Engineer: What is the starting design, and how does it sit on its target?

The target is an AbiEi antitoxin C-terminal domain-containing protein: MVRFLWCILKVSSPALTMLDLVKYESSVGYLERSAKVIYELAEVVEVDELEPLFPLFSTRALQRLEYILEKVVQESRLHPAVFSFLKDHTLKYIPLISNYDGIVIERDDKWKIDVNEEMQIEV

The binder is an 84-residue minibinder: RRRLSRRRKPMLVRLQINGKPYLMLLIIDEDGNYEYTINRIDEDTDEAIPVTLSKEVADKIVEAVRKVMGLDSGDEVKLEIEVQ

Folding the sequences together gives this model.
């Protein structure tokens, strides 16, 4: 029997990919995998490609992106732009992983992140 | 060290399959091999729920992605996938 699937696809730019990856933060496995991809993309994404996208995303997504860039990936070119955008916003504490009841092992007061899972990337 | 000889291009592919939204994280290396994960997106909660595609379907989606990778357009690509 022959069946058909109707597919519509759209490929995200590298900069948009970084932001989309933190937007969908529903699981530990997903966010850790996303951090590995963000590590790779950080080599090719420029600040002027990323900054125009910030207003399109929630403060929560940007808090997570900043935490990942600064503390997990430890890159130095992109995260200052996220900080500069967020400095005028009122931030609320959010869990790093929203649908996970893990014990908060650390609270990041700078970015208002309750770290409820240790996140590491392979080098 | 063990990955030095290969260049990989991670991409996020926004998909709708039969009208339902999916998010595919696709990695294609310079030899044309690929690996992926795919999640169905719950439109009410934005939760990403892991799912699996058959090899036949995945191969055809990746083939379509390869055709548009060099384009600067953000346009949607529509395709029908024949499944046996």
């Amino acid at each position: 029997m022959v069946r058909f699937l109707w597919c519509i696809l759209k490929v995200s730019s590298p900069a948009l990919t970084m932001l989309d990856l933190v937007k969908y933060e529903s699981s530990v496995g997903y966010l850790e995998r996303s951090a590995k991809v963000i590590y790779e993309l950080a080599e090719v994404v420029e600040v002027d490609e990323l900054e125009p996208l910030f207003p399109l995303f929630s403060t929560r997504a940007l808090q997570r992106l900043e935490y990942i860039l600064e503390k997990v990936v430890q890159e130095s070119r992109l995260h200052p732009a996220v900080f500069s955008f967020l400095k005028d916003h009122t931030l609320k504490y959010i869990p790093l992983i929203s649908n996970y009841d893990g014990i908060v092992i650390e609270r990041d007061d700078k970015w208002k992140i309750d770290v409820n899972e240790e996140m590491q990337i392979e080098v | 060290r063990r990955r030095l000889s290969r260049r990989r291009k991670p991409m996020l592919v926004r998909l709708q399959i039969n009208g339902k939204p999916y998010l595919m994280l696709l990695i294609i290396d310079e030899d044309g091999n690929y690996e992926y994960t795919i999640n169905r997106i719950d439109e009410d909660t934005d939760e990403a729920i892991p799912v699996t595609l058959s090899k036949e379907v995945a191969d055809k989606i990746v083939e379509a992605v390869r055709k548009v990778m060099g384009l600067d357009s953000g346009d949607e690509v529509k395709l029908e996938i024949e499944v046996q």

Analyst: All structures and binding effects here are computed, not measured. Binder strands 1 and 5 pair backbone to backbone with the target's N-terminal stretch, which helix 1 also touches. Strands 2 to 4 meet target Y24, Y30, R33 and V37. Binder R8 and R14 form salt bridges with target E40 and D20, respectively. This is our first template, the best design so far, on which mutations are made.

Engineer: Is the variant with L15F and A48R a tighter or a looser binder than the template?

Analyst: Far looser, by prediction. Binder L15 in strand 1 rests against target L9, while A48 in strand 4 only grazes target S26. The variant cannot be placed reliably, so there are no new contacts to show which mutation is responsible.

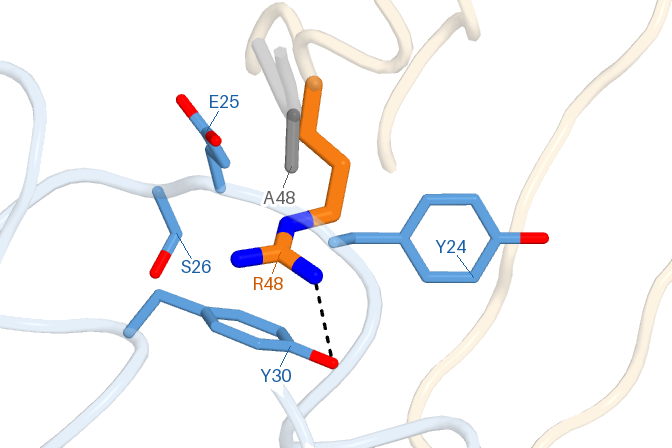
A48R near target Y24, E25, S26 and Y30, with the old side chain gray, the new one orange and target residues blue. The close-ups each come from a single predicted structure, whose polar contacts are dashed; the text goes by what most predictions agree on, which may be fewer bonds.

Engineer: Do R14Q and D46N weaken or strengthen the association?

Analyst: They are predicted to strengthen it, and both enter the template. In strand 1, Q14 trades the salt bridge for hydrogen bonds to target S12 and D20. In strand 4, N46 stays against target Y24 and adds hydrogen bonds to the backbone of target K23 and E25. Securing that loop may explain the gain, though neither mutation is tested alone.

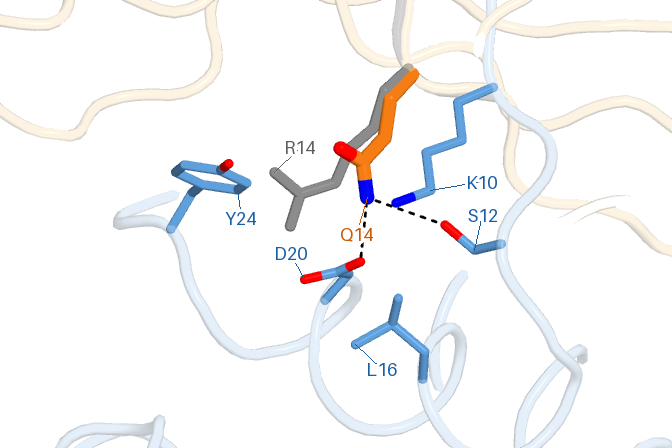
R14Q with target K10, S12, L16, D20 and Y24.

Engineer: What's the likely effect of I61F with E80D?

Analyst: A predicted loss in binding. In helix 1, I61 hardly reaches target L9; the larger F61 meets target C7, while binder V65 loses target L9. In strand 5, E80 lies along target F4 and W6, which the shorter aspartate only brushes. Either helix crowding or reduced aromatic contact could be responsible.

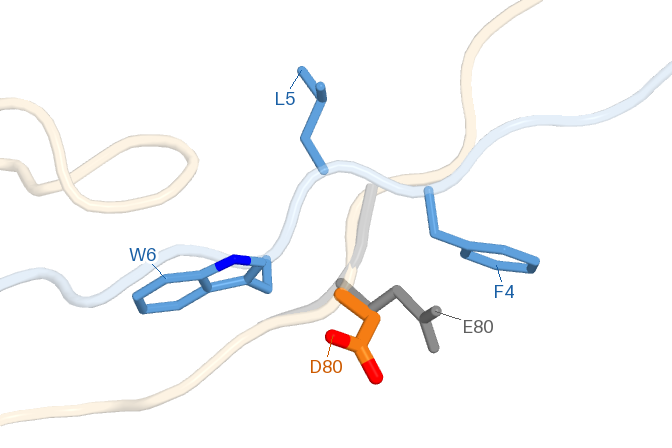
E80D beside target F4, L5 and W6.

Engineer: Does the L23M and L25F variant bind more tightly or more loosely?

Analyst: Much more loosely, in the prediction. Both sit in strand 2. M23 keeps the contact with target Y24, while F25 exchanges target V37 for target L21, Y30, R33 and S34. Binder V13 also loses target L9, so the ring may gain its neighbours by disturbing the fit elsewhere.

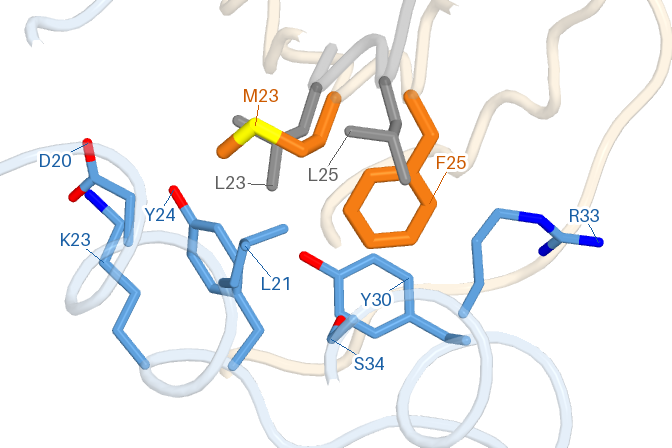
L25F and L23M among target L21, Y24, Y30, R33 and S34.

Engineer: Is the association weakened or strengthened by T37A and I41M?

Analyst: It is predicted to be greatly weakened. These strand 3 positions still touch target R33 and Y24, respectively. However, binder N46 loses its contact with target Y24 and its hydrogen bond to target K23, which suggests a poorer seat on that loop.

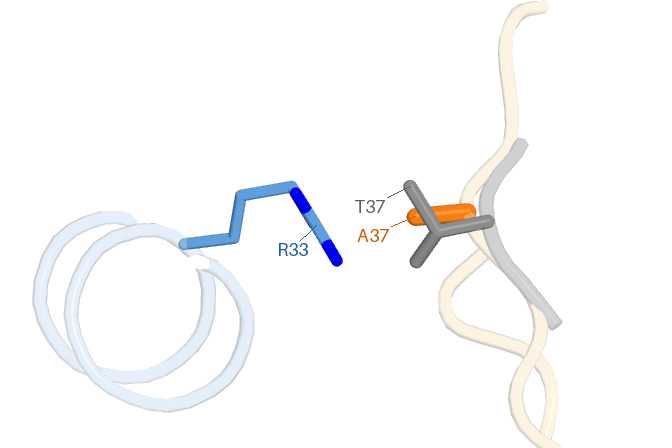
T37A next to target R33.

Engineer: What should we expect from Q14R and E80K?

Analyst: A predicted gain in binding, so the template now differs from the start by D46N and E80K. The restored R14 recovers the salt bridge to target D20 and touches target L16. K80, like glutamate, lies along target F4 and W6. Lysine's long chain and positive charge can suit aromatic faces, but its share of the gain is not isolated.

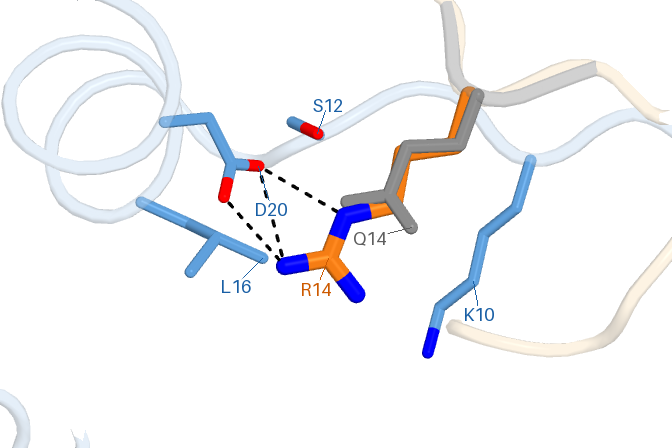
Q14R with target K10, S12, L16 and D20.

Engineer: Relative to that template, is the N39M and E82I variant tighter or looser?

Analyst: Far looser, as modelled. M39 in strand 3 still meets target Y30, while I82 in strand 5 keeps target F4 but loses target V2. Binder N46 and A48 both lose backbone hydrogen bonds to target E25, and new polar contacts with target R33 apparently fail to compensate.

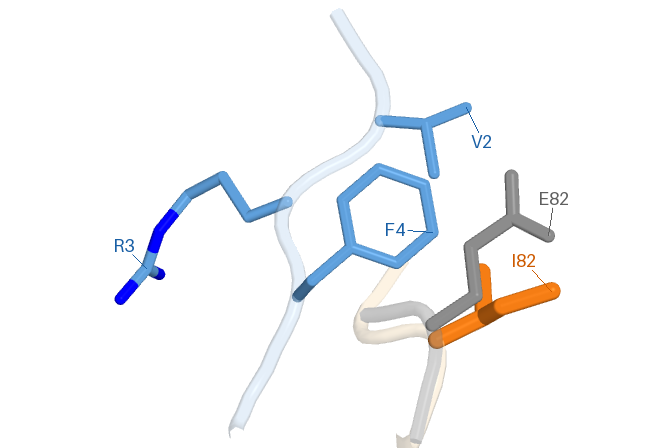
E82I beside target V2, R3 and F4.

Engineer: Do L12F and Q16G weaken or strengthen binding?

Analyst: They weaken predicted binding. Both strand 1 positions keep their backbone pairing. L12 sits against target S12, T17 and D20; phenylalanine extends to target L21, Y24 and V28, but binder L25 loses target V37 and binder I41 loses target Y24. The ring may displace its neighbours, and flexible glycine generally makes a strand less stable.

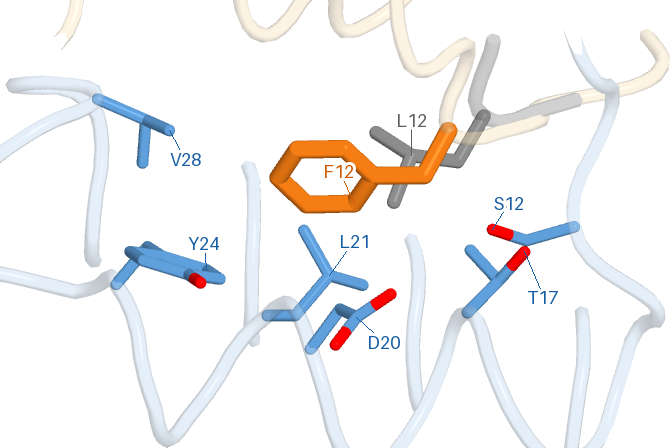
L12F among target S12, T17, D20, L21, Y24 and V28.

Engineer: What's the likely effect of I81L and E82N?

Analyst: They are predicted to weaken binding. In strand 5, L81 preserves the pairing with target L5 and the contact with target C7, but N82 no longer reaches target F4. Binder N18 also loses a hydrogen bond to target W6, and binder V57 leaves target L5. This end of the sheet may be less well supported.

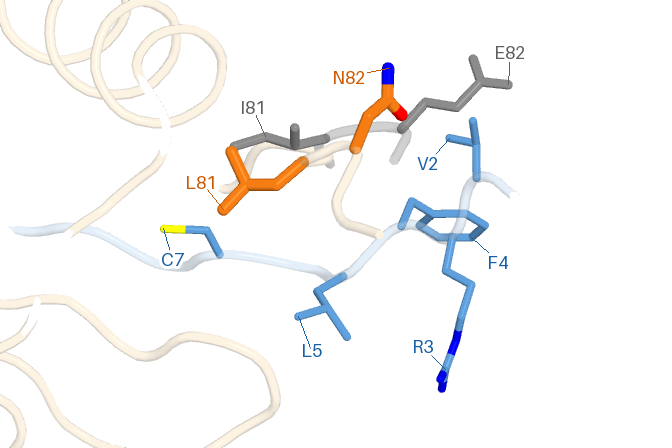
I81L and E82N along target V2, R3, F4, L5 and C7.

Engineer: Is the L25F and E82W variant tighter or looser?

Analyst: The prediction is far looser. W82 touches target V2 and F4, as glutamate does. F25 gives up target V37 and only skims target R33. Both variants containing L25F fare very poorly, which casts suspicion on that ring, although each carries another mutation.

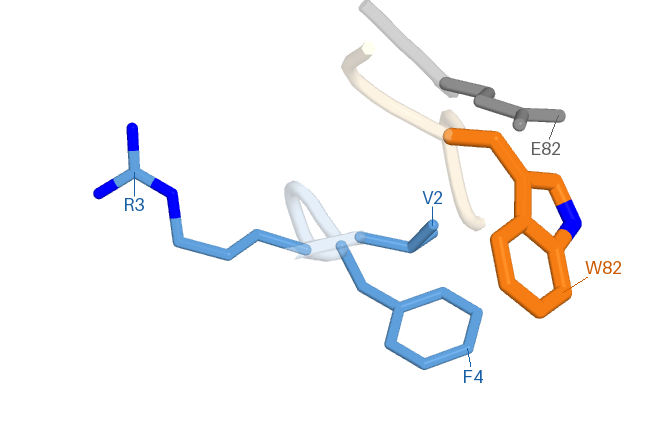
E82W beside target V2, R3 and F4.

Engineer: Does L12Y with E76R weaken or strengthen the association?

Analyst: It is computed to weaken it greatly. Y12 adds contact with target L21 and hydrogen bonds, including to target E25. In a loop, R76 keeps target I8 and reaches target K10, a like charge. Meanwhile binder N39 loses target Y30 and binder N46 loses target Y24. Again, a ring at position 12 may unsettle the surrounding packing.

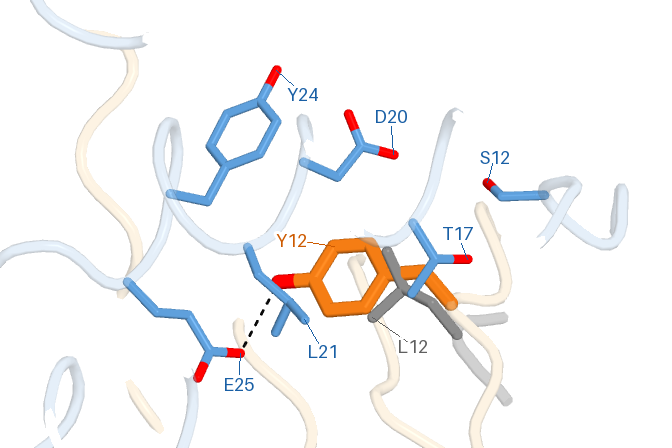
L12Y among target S12, T17, D20, L21, Y24 and E25.

Engineer: What are Q16K and I41V likely to do?

Analyst: They are expected to reduce binding. K16 retains the backbone pairing with target I8, and the smaller V41 still touches target Y24. Elsewhere, binder R14 loses target L16 and binder E47 loses its hydrogen bond to target N99. The contacts at the mutated positions don't explain the result.

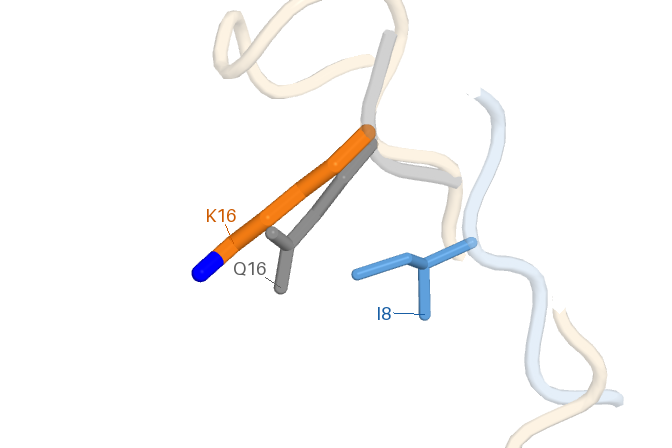
Q16K next to target I8.

Engineer: Do R14H and Q16R make a tighter or a looser binder?

Analyst: Neither; predicted affinity is about that of the template, which stays. H14 replaces the salt bridge with hydrogen bonds to target S12 and D20, and R16 keeps the pairing with target I8. Hydrogen bonding may be an adequate substitute at position 14, unless the mutations offset each other.

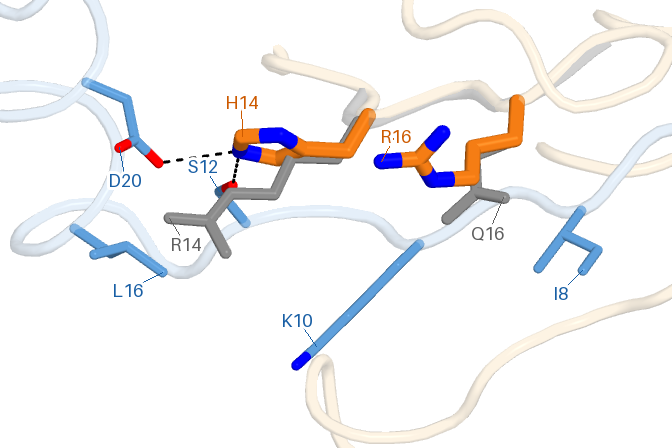
R14H and Q16R with target I8, K10, S12, L16 and D20.

Engineer: Do V65F and K78R weaken or strengthen the association?

Analyst: They weaken it in the model. In helix 1, position 65 shifts from target L9 to target V11, while R78 in strand 5 makes fuller contact with target I8. Binder M11 loses target V11, and binder V77 loses its packing against target L9. The ring may be competing for space that is already used.

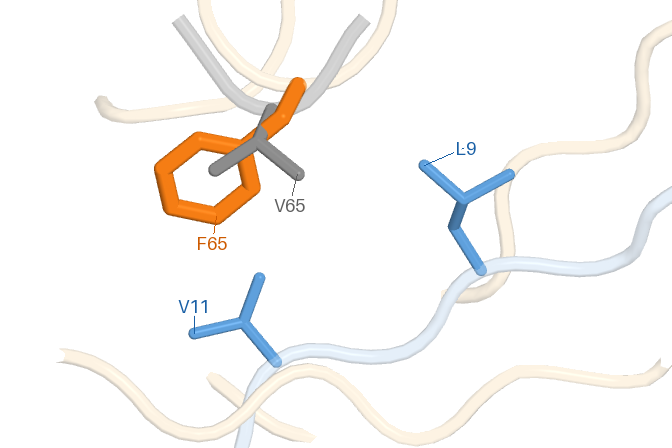
V65F beside target L9 and V11.

Engineer: What's the likely effect of L12I and A64I?

Analyst: A predicted gain in binding, and both join the template. I12 keeps leucine's contacts and adds target L21 and a backbone hydrogen bond to target T17. In helix 1, A64 scarcely reaches target L9, whereas I64 settles against it. Isoleucine suits strands and is larger than alanine, so the pair plausibly fills gaps without crowding.

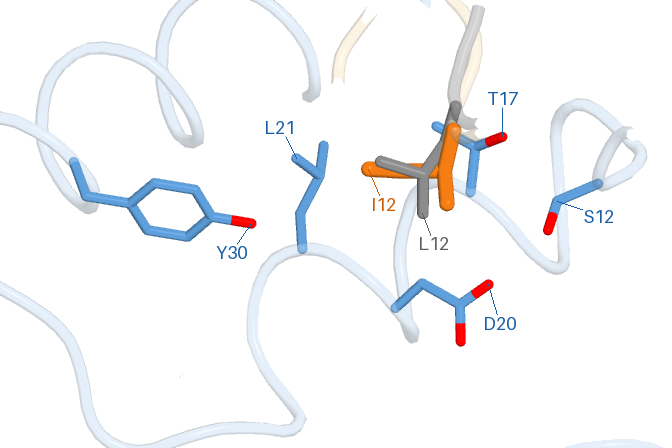
L12I among target S12, T17, D20, L21 and Y30.

Engineer: Against that template, is the R14K and I61V variant tighter or looser?

Analyst: Neither; computed affinity is about level, so the template is unchanged. K14 keeps the salt bridge to target D20 without arginine's closeness to the positive target K23. V61, like isoleucine, only grazes target L9. These conservative mutations appear to be tolerated together.

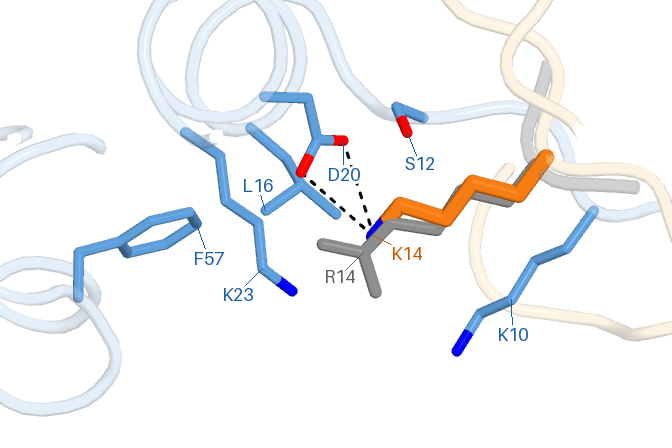
R14K with target K10, S12, L16, D20, K23 and F57.

Engineer: Which design is best overall?

Analyst: The one carrying L12I, D46N, A64I and E80K. It has a confidently modelled interface and is predicted to bind far better than the start.

Its sequence is: RRRLSRRRKPMIVRLQINGKPYLMLLIIDEDGNYEYTINRIDEDTNEAIPVTLSKEVADKIVEIVRKVMGLDSGDEVKLKIEVQ

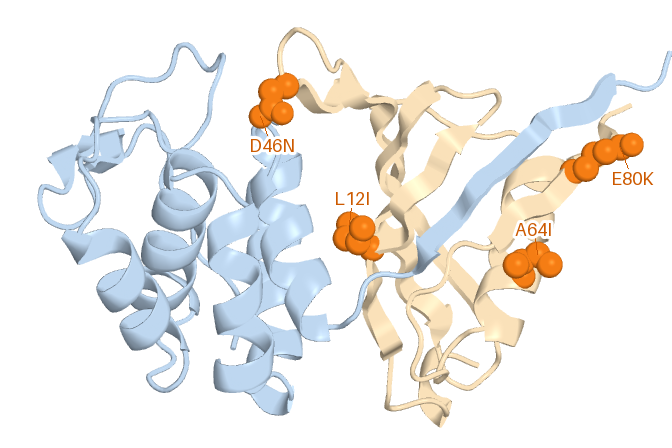
The whole final complex, with the target pale blue, the binder pale orange and side chains that differ from the start as orange spheres.

Engineer: So what does this target want from a binder?

Analyst: The predictions favor backbone pairing through strands 1 and 5, supported by aliphatic side chains. Binder V13, L15, I64 and V65 gather around target L9, while binder I12 and L25 meet target L21. They also favor a hydrogen-bonding side chain such as N46 at the target's K23 to E25 loop, and long side chains such as K80 and E82 along target V2, F4 and W6. Binder position 14 seems to accept several polar partners for target D20, charged or neutral.

They disfavor variants with aromatic rings at binder positions 12, 15, 25, 61 or 65, shorter side chains at 80 or 82, or the strand 3 replacements tried. Because mutations come in pairs, these preferences are inferences. Overall, the predictions favor modest additions that preserve the neighbouring packing and hydrogen bonds.